# Variants of a minibinder against UPF0102 protein GMBLW1_42100

The target is UPF0102 protein GMBLW1_42100, from Planctomycetota.

Target sequence: MAESSKRLTRYPWWRRWFGRRSERAAAAYLRGLGWAIVAWNEENAGGELDLVAVDDRTIVIVEVRSTEGDDTERTAASVDLSKQQRLTRAALAWLQAKRLLDAPIRFDVLILSWPTGQANPRITHHRHAFEAVGRYQQQA

Starting binder sequence: RPATLDDAVDAALRAIRAAGYTVSVSDVIIAILLGIAQYPGGRPNIRVVRRDDRTVTIRLSSDADGNVDTVDVTVRVERR

Folding the sequences together gives this model.
Amino acid sequence: MAESSKRLTRYPWWRRWFGRRSERAAAAYLRGLGWAIVAWNEENAGGELDLVAVDDRTIVIVEVRSTEGDDTERTAASVDLSKQQRLTRAALAWLQAKRLLDAPIRFDVLILSWPTGQANPRITHHRHAFEAVGRYQQQA
Amino acid sequence: RPATLDDAVDAALRAIRAAGYTVSVSDVIIAILLGIAQYPGGRPNIRVVRRDDRTVTIRLSSDADGNVDTVDVTVRVERR
């Protein structure tokens, strides 16, 4: 009658995050900084987040961008206002669901460039790439 | 379904408050997330293992992959 507990894997919360090589490389890089990755490819009512990490006490929303070749300058670090607004909404929905609205938040951009014929990417990390956008944060 | 983040947070909050402290809920949630992220398996058991005037250390333990693993996380608290 009662369904017995059925453990499919040891990693139910995060195993599906690591489907693409760029996602794996981003995760390895951020863990190398000493950050913990706490969500990946998150979709919620506000939108989609590529990666949510924790740096000390700060929640870091990391937008991951990838390109082929060596030209990282063609992969702009800047995020246009429309995308900033979508990322902010998605981040706040995530924070609300986790009861973390009072936690400090930061938005970073991680650019991965994959040189032809190489297994490892070049990584450019833009910390604090933009500020949260919206009216819900009425800080002085 | 597995134990939720909310269950782990609520257990930690109960333990910290029972020990006579007040604590930020967000600080506990962040500490639990940090512990879980370093400990990629299973449902963690939680207990308070050390405390002083300003901090409480919470031990997360699990037997993921057939091994008993532990992670300690420290949270700032205030004595009540």

All structures here are computational predictions, and all outcomes are calculated from their interfaces rather than measured.

Mutant 1. The change p.Leu34Ala shortens a side chain in binder helix 2 that rests on target Val54. Probably, it leaves the binder holding the target far more tightly, by prediction. The binder shifts: Ala34 skims target Ala36, Val38 and Val54, while binder Ile30 gains target Val54 and Arg57. A smaller residue likely lets the helix settle against the target's strands. This mutant becomes the parent sequence.

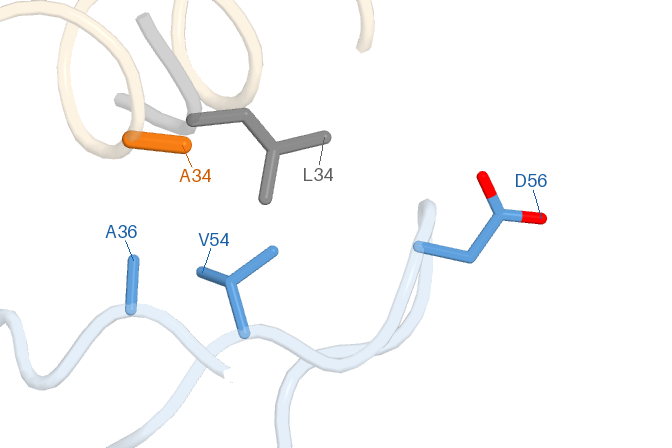
The p.Leu34Ala site, with the old side chain gray, the new one orange, and target Ala36, Val54 and Asp56 blue. In every panel, a dashed line is a polar contact in that particular model; a bond that most other predictions lack is treated as absent in the text.

Mutant 2. The change p.Ile30Asp replaces a helix 2 residue lying against target Val54, Arg57, Ile59 and Leu100. Under this change, predicted binding is far worse. The binder cannot be placed reliably, so its new contacts are unknown. Burying a carboxylate in a mostly nonpolar patch presumably costs too much hydration. The parent sequence stays.

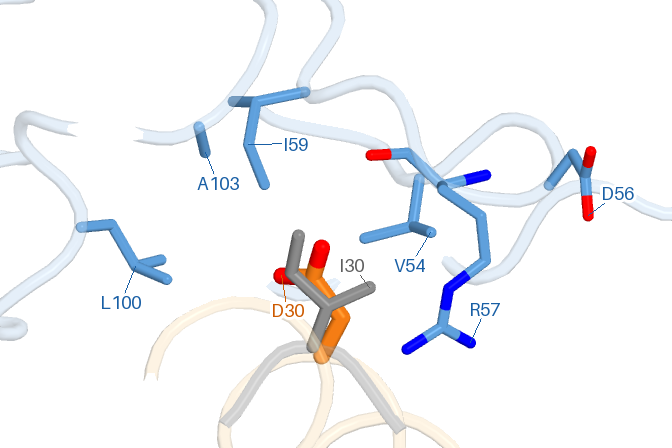
The p.Ile30Asp mutant laid onto the parent's pose, with target Val54, Arg57, Ile59 and Leu100.

Mutant 3. In binder strand 3, p.Val71Arg puts a charge where valine has no lasting target contact. With this change tried, binding holds about steady, per model. The pose moves, but arginine finds no regular partner either, which may be why it matters little. The change is not kept.

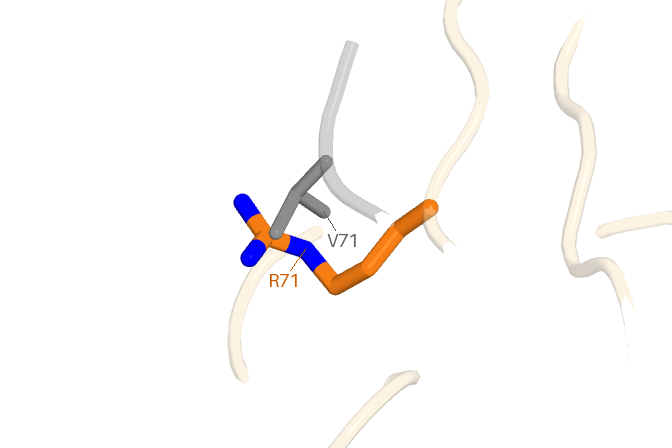
The p.Val71Arg site, with no target residue near enough to draw.

Mutant 4. The change p.Ile29Trp enlarges a helix 2 residue that leans on target loop residues Arg99 and Leu100. As for this change, the modelled binder ends up binding about as well as before. It adopts a different pose, with Trp29 against target Arg57, apparently trading one contact surface for another. The parent sequence keeps isoleucine.

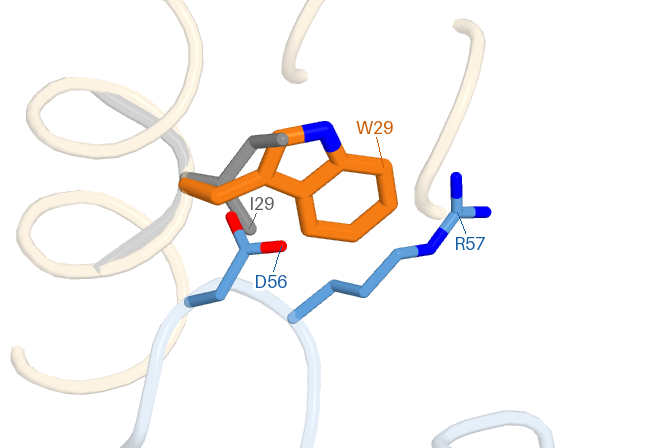
The p.Ile29Trp site near target Asp56 and Arg57, with the old binder laid onto the new pose.

Mutant 5. Further along helix 2, p.Ala37Trp replaces an alanine that grazes target Pro12, Ala36 and Ile37. The prediction is that it probably leaves the binder bound less tightly. The new ring meets target Trp13 and the binder shifts, so accommodating the bulk may cost more than the aromatic contact returns. The change is dropped.

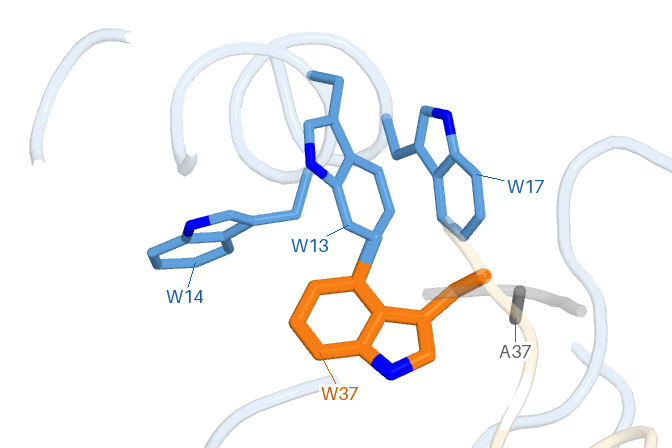
The p.Ala37Trp site near target Trp13, Trp14 and Trp17, with the old binder laid onto the new pose.

Mutant 6. This mutant combines p.Ser26Lys and p.Ala31Trp in helix 2 with p.Asp69Glu in strand 3. Binder Ser26 brushes target Leu100, Asp102 and Ala103, binder Ala31 has no regular partner, and binder Asp69 forms a salt bridge with target Arg10. Under these changes, computed binding is far worse. No dependable pose emerges. Added bulk on helix 2 could crowd the interface, but no single change can be blamed. None is kept.

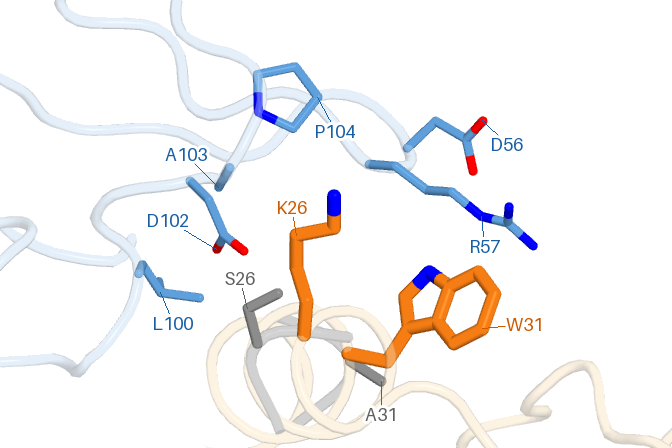
The p.Ser26Lys and p.Ala31Trp sites, with target Asp56, Arg57, Leu100 and Asp102.

Mutant 7. The change p.Ile29Arg replaces the isoleucine lying on target Arg99 and Leu100. When it is tried, binding rises, per model. Binder Arg29 keeps both contacts, despite the like charge on target Arg99. As the pose adjusts, binder Ile30, Leu33 and Ala34 gain packing against target Ala103, Trp94 and Val54, respectively, while binder Asp10 loses its salt bridge to target Arg99. Arginine's hydrocarbon stem plausibly stands in for isoleucine, with better seating of the helix outweighing the electrostatic costs. This mutant becomes the parent sequence.

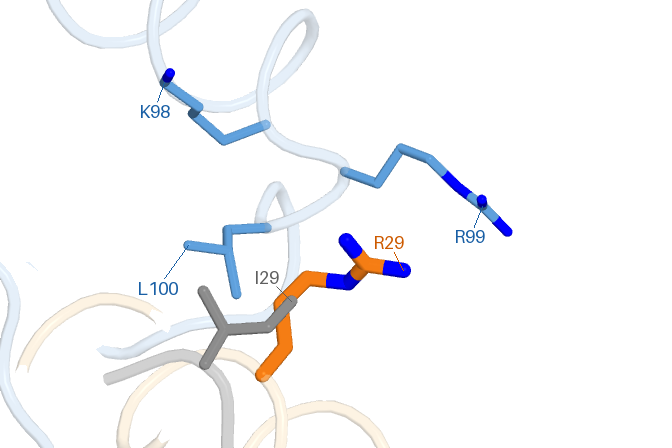
The p.Ile29Arg site, with target Lys98, Arg99 and Leu100.

Mutant 8. The change p.Ala37Tyr replaces an alanine now seated on target Val38. As for this substitution, the binder ends up with worse predicted binding. Tyrosine touches target Val38 and Trp13, but the binder moves and its Pro40 leaves target Arg10. As with tryptophan, a large ring here seems to displace the binder. The parent sequence stays.

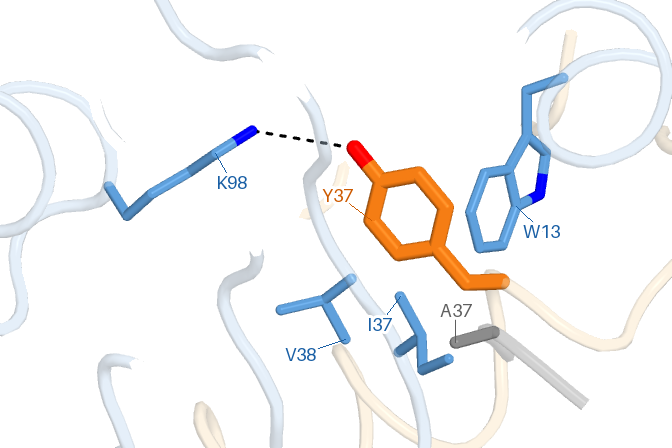
The p.Ala37Tyr site, with target Trp13, Ile37, Val38 and Lys98.

Mutant 9. The change p.Arg29Glu reverses the charge of the residue resting on target Arg99 and Leu100. Probably, it leaves the binder bound far less tightly, as modelled. Although opposite charges might attract, Glu29 forms no salt bridge with target Arg99 and retains only target Leu100. In the shifted pose, binder Ile30 loses target Leu100 and binder Leu33 loses target Trp94, suggesting that packing matters more here than charge matching. Arginine is retained.

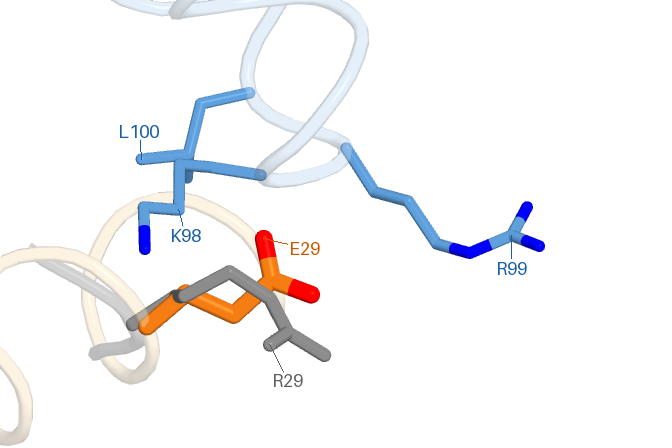
The p.Arg29Glu site, with target Lys98, Arg99 and Leu100.

Mutant 10. Here p.Ile30Tyr, p.Leu33Ile and p.Ala64Glu come together. Binder Ile30 contacts target Val54, Arg57, Leu100 and Ala103, binder Leu33 contacts target Val38 and Trp94, and binder Ala64, in strand 2, has no stable contact. Under this combination, expected binding is far worse. The binder's placement is too uncertain to assign contacts. Reshaping two central nonpolar residues may spoil the fit, though the changes cannot be separated. All are dropped.

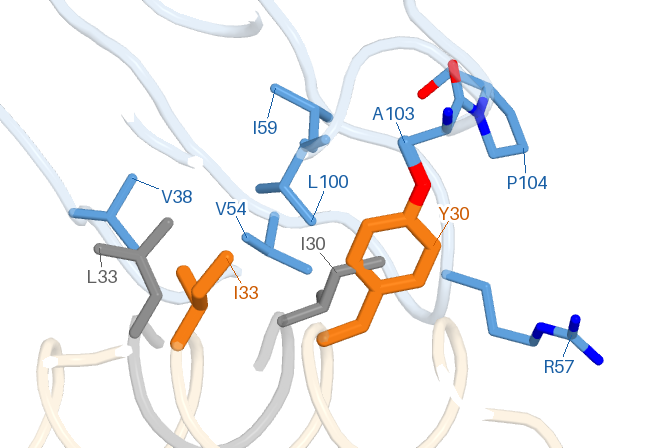
The p.Ile30Tyr and p.Leu33Ile sites, with target Val38, Val54, Ile59 and Leu100.

Mutant 11. The changes are p.Asp6Leu, p.Arg29Gln and p.Ala37Gly. Binder Asp6, in helix 1, pairs with the charge of target Arg99, binder Arg29 lies on target Arg99 and Leu100, and binder Ala37 meets target Val38. With these tried, binding drops sharply, per model. Leu6 only grazes target Lys98 and Arg99, Gln29 hydrogen-bonds to their backbone and keeps target Leu100, and Gly37 skims target Ile37. The binder shifts, its Ile30 losing target Leu100 and its Pro40 losing target Arg10. The missing salt bridge, reduced packing and a flexible glycine in the helix could all contribute. The parent sequence stays.

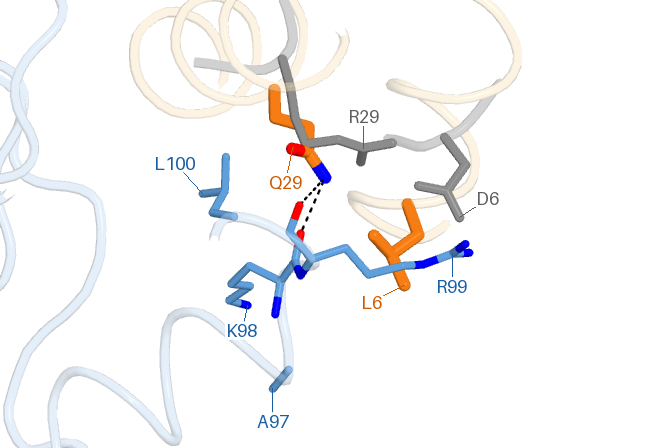
The p.Arg29Gln and p.Asp6Leu sites, with target Ala97, Lys98, Arg99 and Leu100.

Mutant 12. This mutant carries p.Arg1Gly and p.Tyr39Leu in loops, plus p.Ala64Tyr in strand 2. Binder Arg1 lightly touches target Lys6, and the other two have no persistent contact. As for this set, the binder ends up binding better in the prediction. The pose shifts and Tyr64 brushes target Thr9, while Gly1 and Leu39 have no regular partners. Removing a positive charge near target Lys6 might help, but the contacts do not clearly explain the gain. All three changes enter the parent sequence.

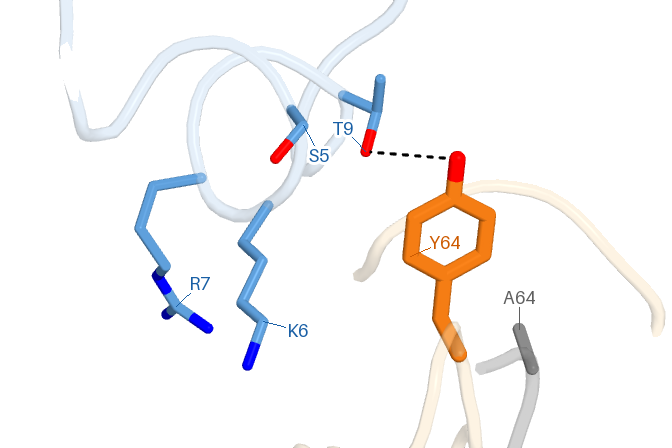
The p.Ala64Tyr site, with target Ser5, Lys6, Arg7 and Thr9.

Mutant 13. In strand 3, p.Asn67Arg replaces a residue with no consistent target contact. Probably, it leaves the modelled binder bound about as tightly. Arg67 approaches the like charge of target Arg10, but both side chains are flexible and may ease the repulsion by moving. The change is not kept.

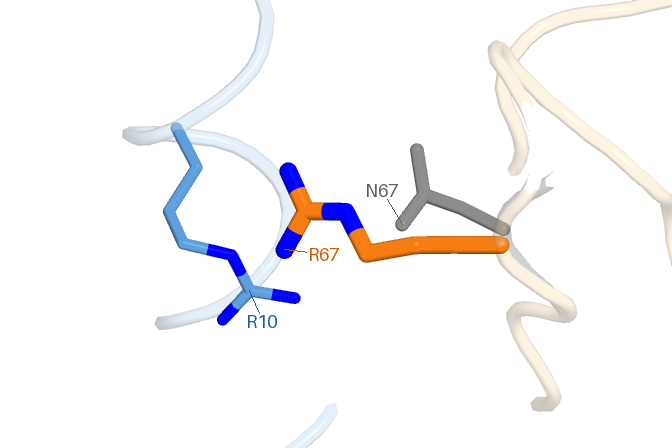
The p.Asn67Arg site near target Arg10, with the old binder laid onto the new pose.

Mutant 14. The change p.Tyr64Glu removes the ring that brushes target Thr9. Under this change, predicted binding is essentially unaffected. The pose moves and Glu64 makes no lasting contact, which suggests that the gain in mutant 12 does not require tyrosine. The parent sequence keeps Tyr64.

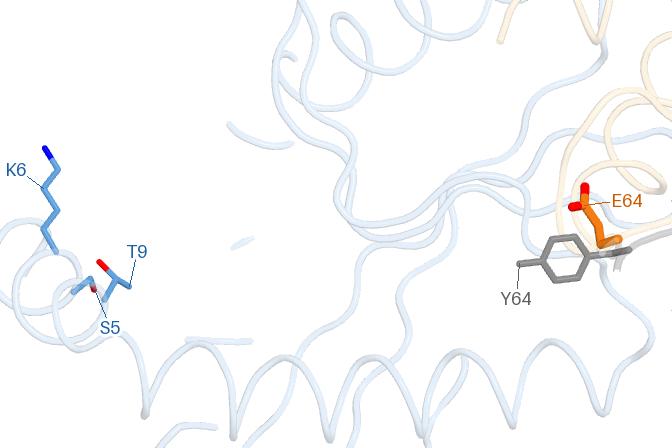
The p.Tyr64Glu site, with target Ser5, Lys6 and Thr9.

Mutant 15. Helix 2 receives p.Asp27Gly, p.Ala34Gly and p.Gln38Ile. Binder Asp27 forms a salt bridge with target Arg57, while binder Ala34 and Gln38 rest on target Val54 and Ala36, respectively. When these are tried, binding drops steeply, per model. Gly27 has no partner, Gly34 merely skims target Ala36 and Val38, and Ile38 meets target Tyr11. The binder shifts, and its Asp6 loses the salt bridge to target Arg99. Lost charge pairs and two helix-loosening glycines are plausible causes, though neither is isolated. The parent sequence stays.

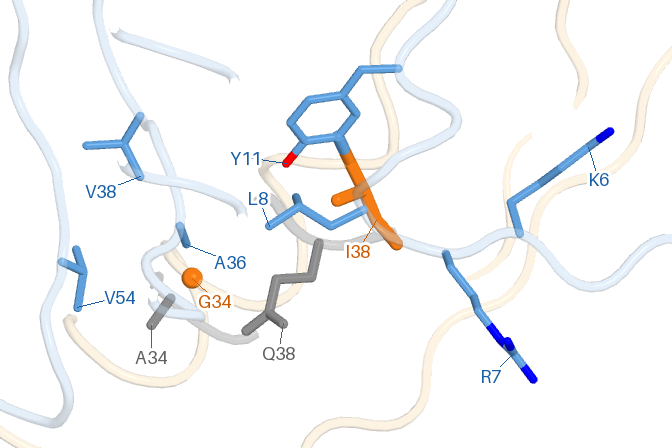
The p.Gln38Ile and p.Ala34Gly sites, with target Tyr11, Ala36, Val38 and Val54.

Mutant 16. The change p.Asp69Phe replaces a strand 3 residue now in glancing contact with target Arg7 and Arg10. As for this change, the binder is predicted to end up binding about as well as before. The pose adjusts, and binder Phe69 and Pro40 both reach target Trp13. Packing there apparently brings little net benefit. The change is dropped.

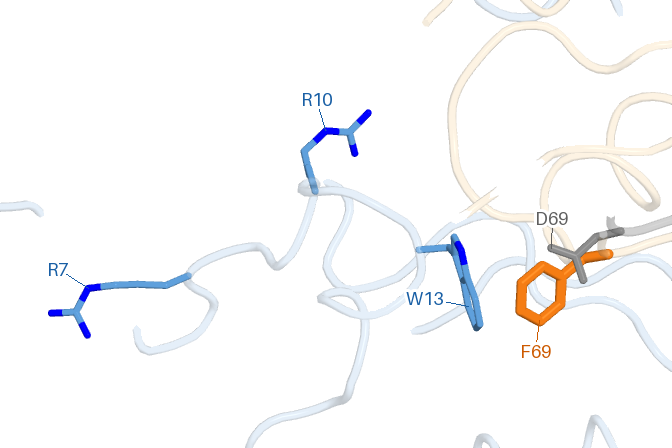
The p.Asp69Phe site, with target Arg7, Arg10 and Trp13.

Mutant 17. The change p.Asp27Glu lengthens the acidic side chain paired with target Arg57. It probably leaves the binder bound just about as tightly, by computation. Glu27 preserves the salt bridge and also lies against that arginine, so either acid seems to serve. The parent sequence keeps aspartate.

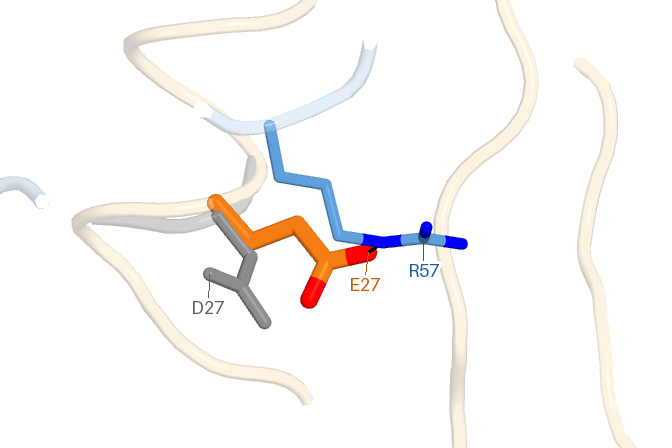
The p.Asp27Glu site, with target Arg57.

Mutant 18. This mutant combines p.Asp27Pro, p.Leu33Phe and p.Asn67Gln. Binder Asp27 pairs with target Arg57, binder Leu33 sits against target Val38 and Trp94, and binder Asn67 has no regular partner. Under these changes, modelled binding is far worse. No trustworthy pose results. Proline cannot form the salt bridge and phenylalanine may overfill leucine's space, but their shares are unknown. None of the changes is kept.

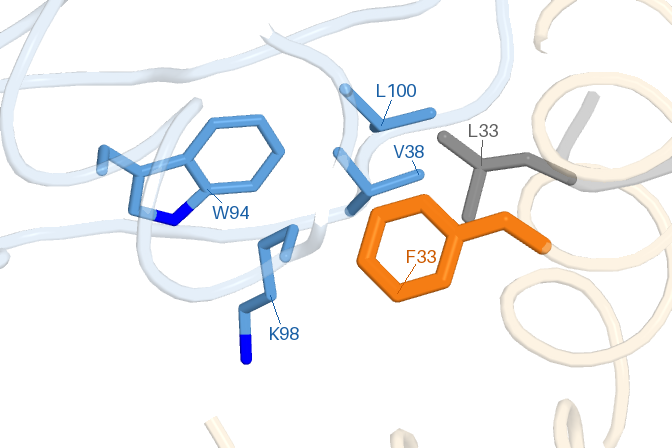
The p.Leu33Phe site, with target Val38, Trp94, Lys98 and Leu100.

Mutant 19. The changes are p.Arg29Lys, p.Ile30Val and p.Leu39Gln. Binder Arg29 hydrogen-bonds to the target Lys98 backbone and lies on target Arg99 and Leu100. Binder Ile30 contacts target Val54, Arg57, Ile59, Leu100 and Ala103, while binder Leu39 has no stable contact. With these tried, binding drops greatly, per model. Lys29 bonds to the target Arg99 backbone and packs only against target Leu100, Val30 misses target Leu100 and Ala103, and Gln39 grazes target Pro12. Even conservative shortening may loosen the hold on the target's Leu100 loop, though no change is tested alone. The parent sequence stays.

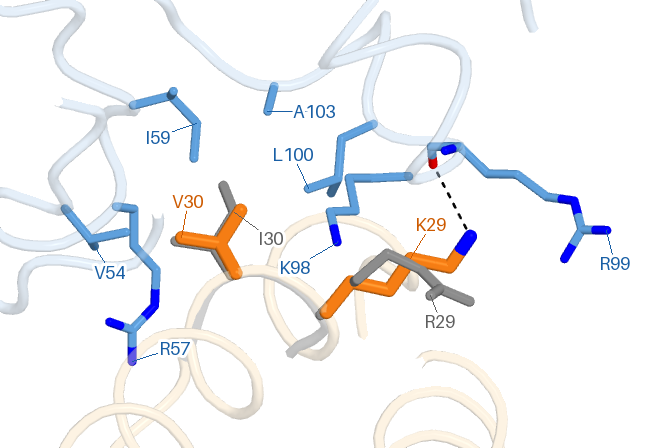
The p.Ile30Val and p.Arg29Lys sites, with target Val54, Ile59, Arg99, Leu100 and Ala103.

The best design overall is mutant 12, carrying p.Arg1Gly, p.Ile29Arg, p.Leu34Ala, p.Tyr39Leu and p.Ala64Tyr. Its interface is modelled with confidence, and its predicted binding is far better than that of the start.

Final binder sequence: GPATLDDAVDAALRAIRAAGYTVSVSDVRIAILAGIAQLPGGRPNIRVVRRDDRTVTIRLSSDYDGNVDTVDVTVRVERR

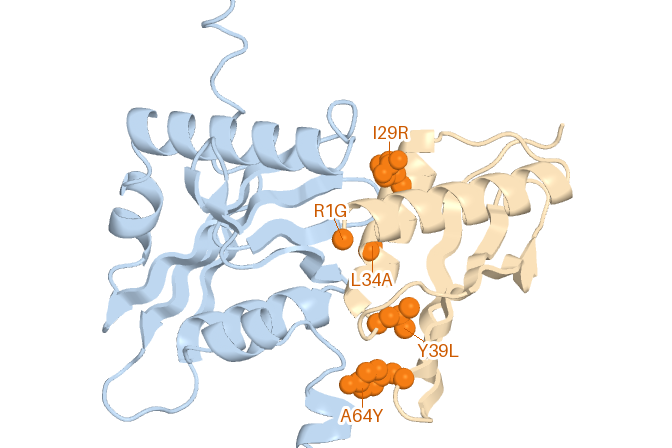
The whole final complex, with the target pale blue, the binder pale orange and the side chains that differ from the start as orange spheres.

The predictions favor a binder whose helix 2 fits closely against the target's nonpolar strand residues and the loop around target Leu100. At the center, they favor binder Ile30, spanning target Val54, Ile59, Leu100 and Ala103, and binder Leu33, against target Val38 and Trp94, although Leu33 is only ever changed in combination. Binder positions 34 and 37 fare best with alanine, which is small and suits a helix. Binder position 29 fares best with arginine, which lies along target Arg99 and Leu100 and reaches the target Lys98 backbone.

Around this center, the favored design pairs binder Asp6 with target Arg99 and an acid at binder position 27 with target Arg57, while binder Ser26 hydrogen-bonds to target Asp102. Binder positions 64, 67, 69 and 71 tolerate the single changes tried. The predictions argue against acids at binder positions 29 and 30, leucine at 34 and large rings at 37. Less certainly, because the evidence comes from combined changes, they also argue against glycine or proline in helix 2 and against reshaping the side chains at 30 and 33.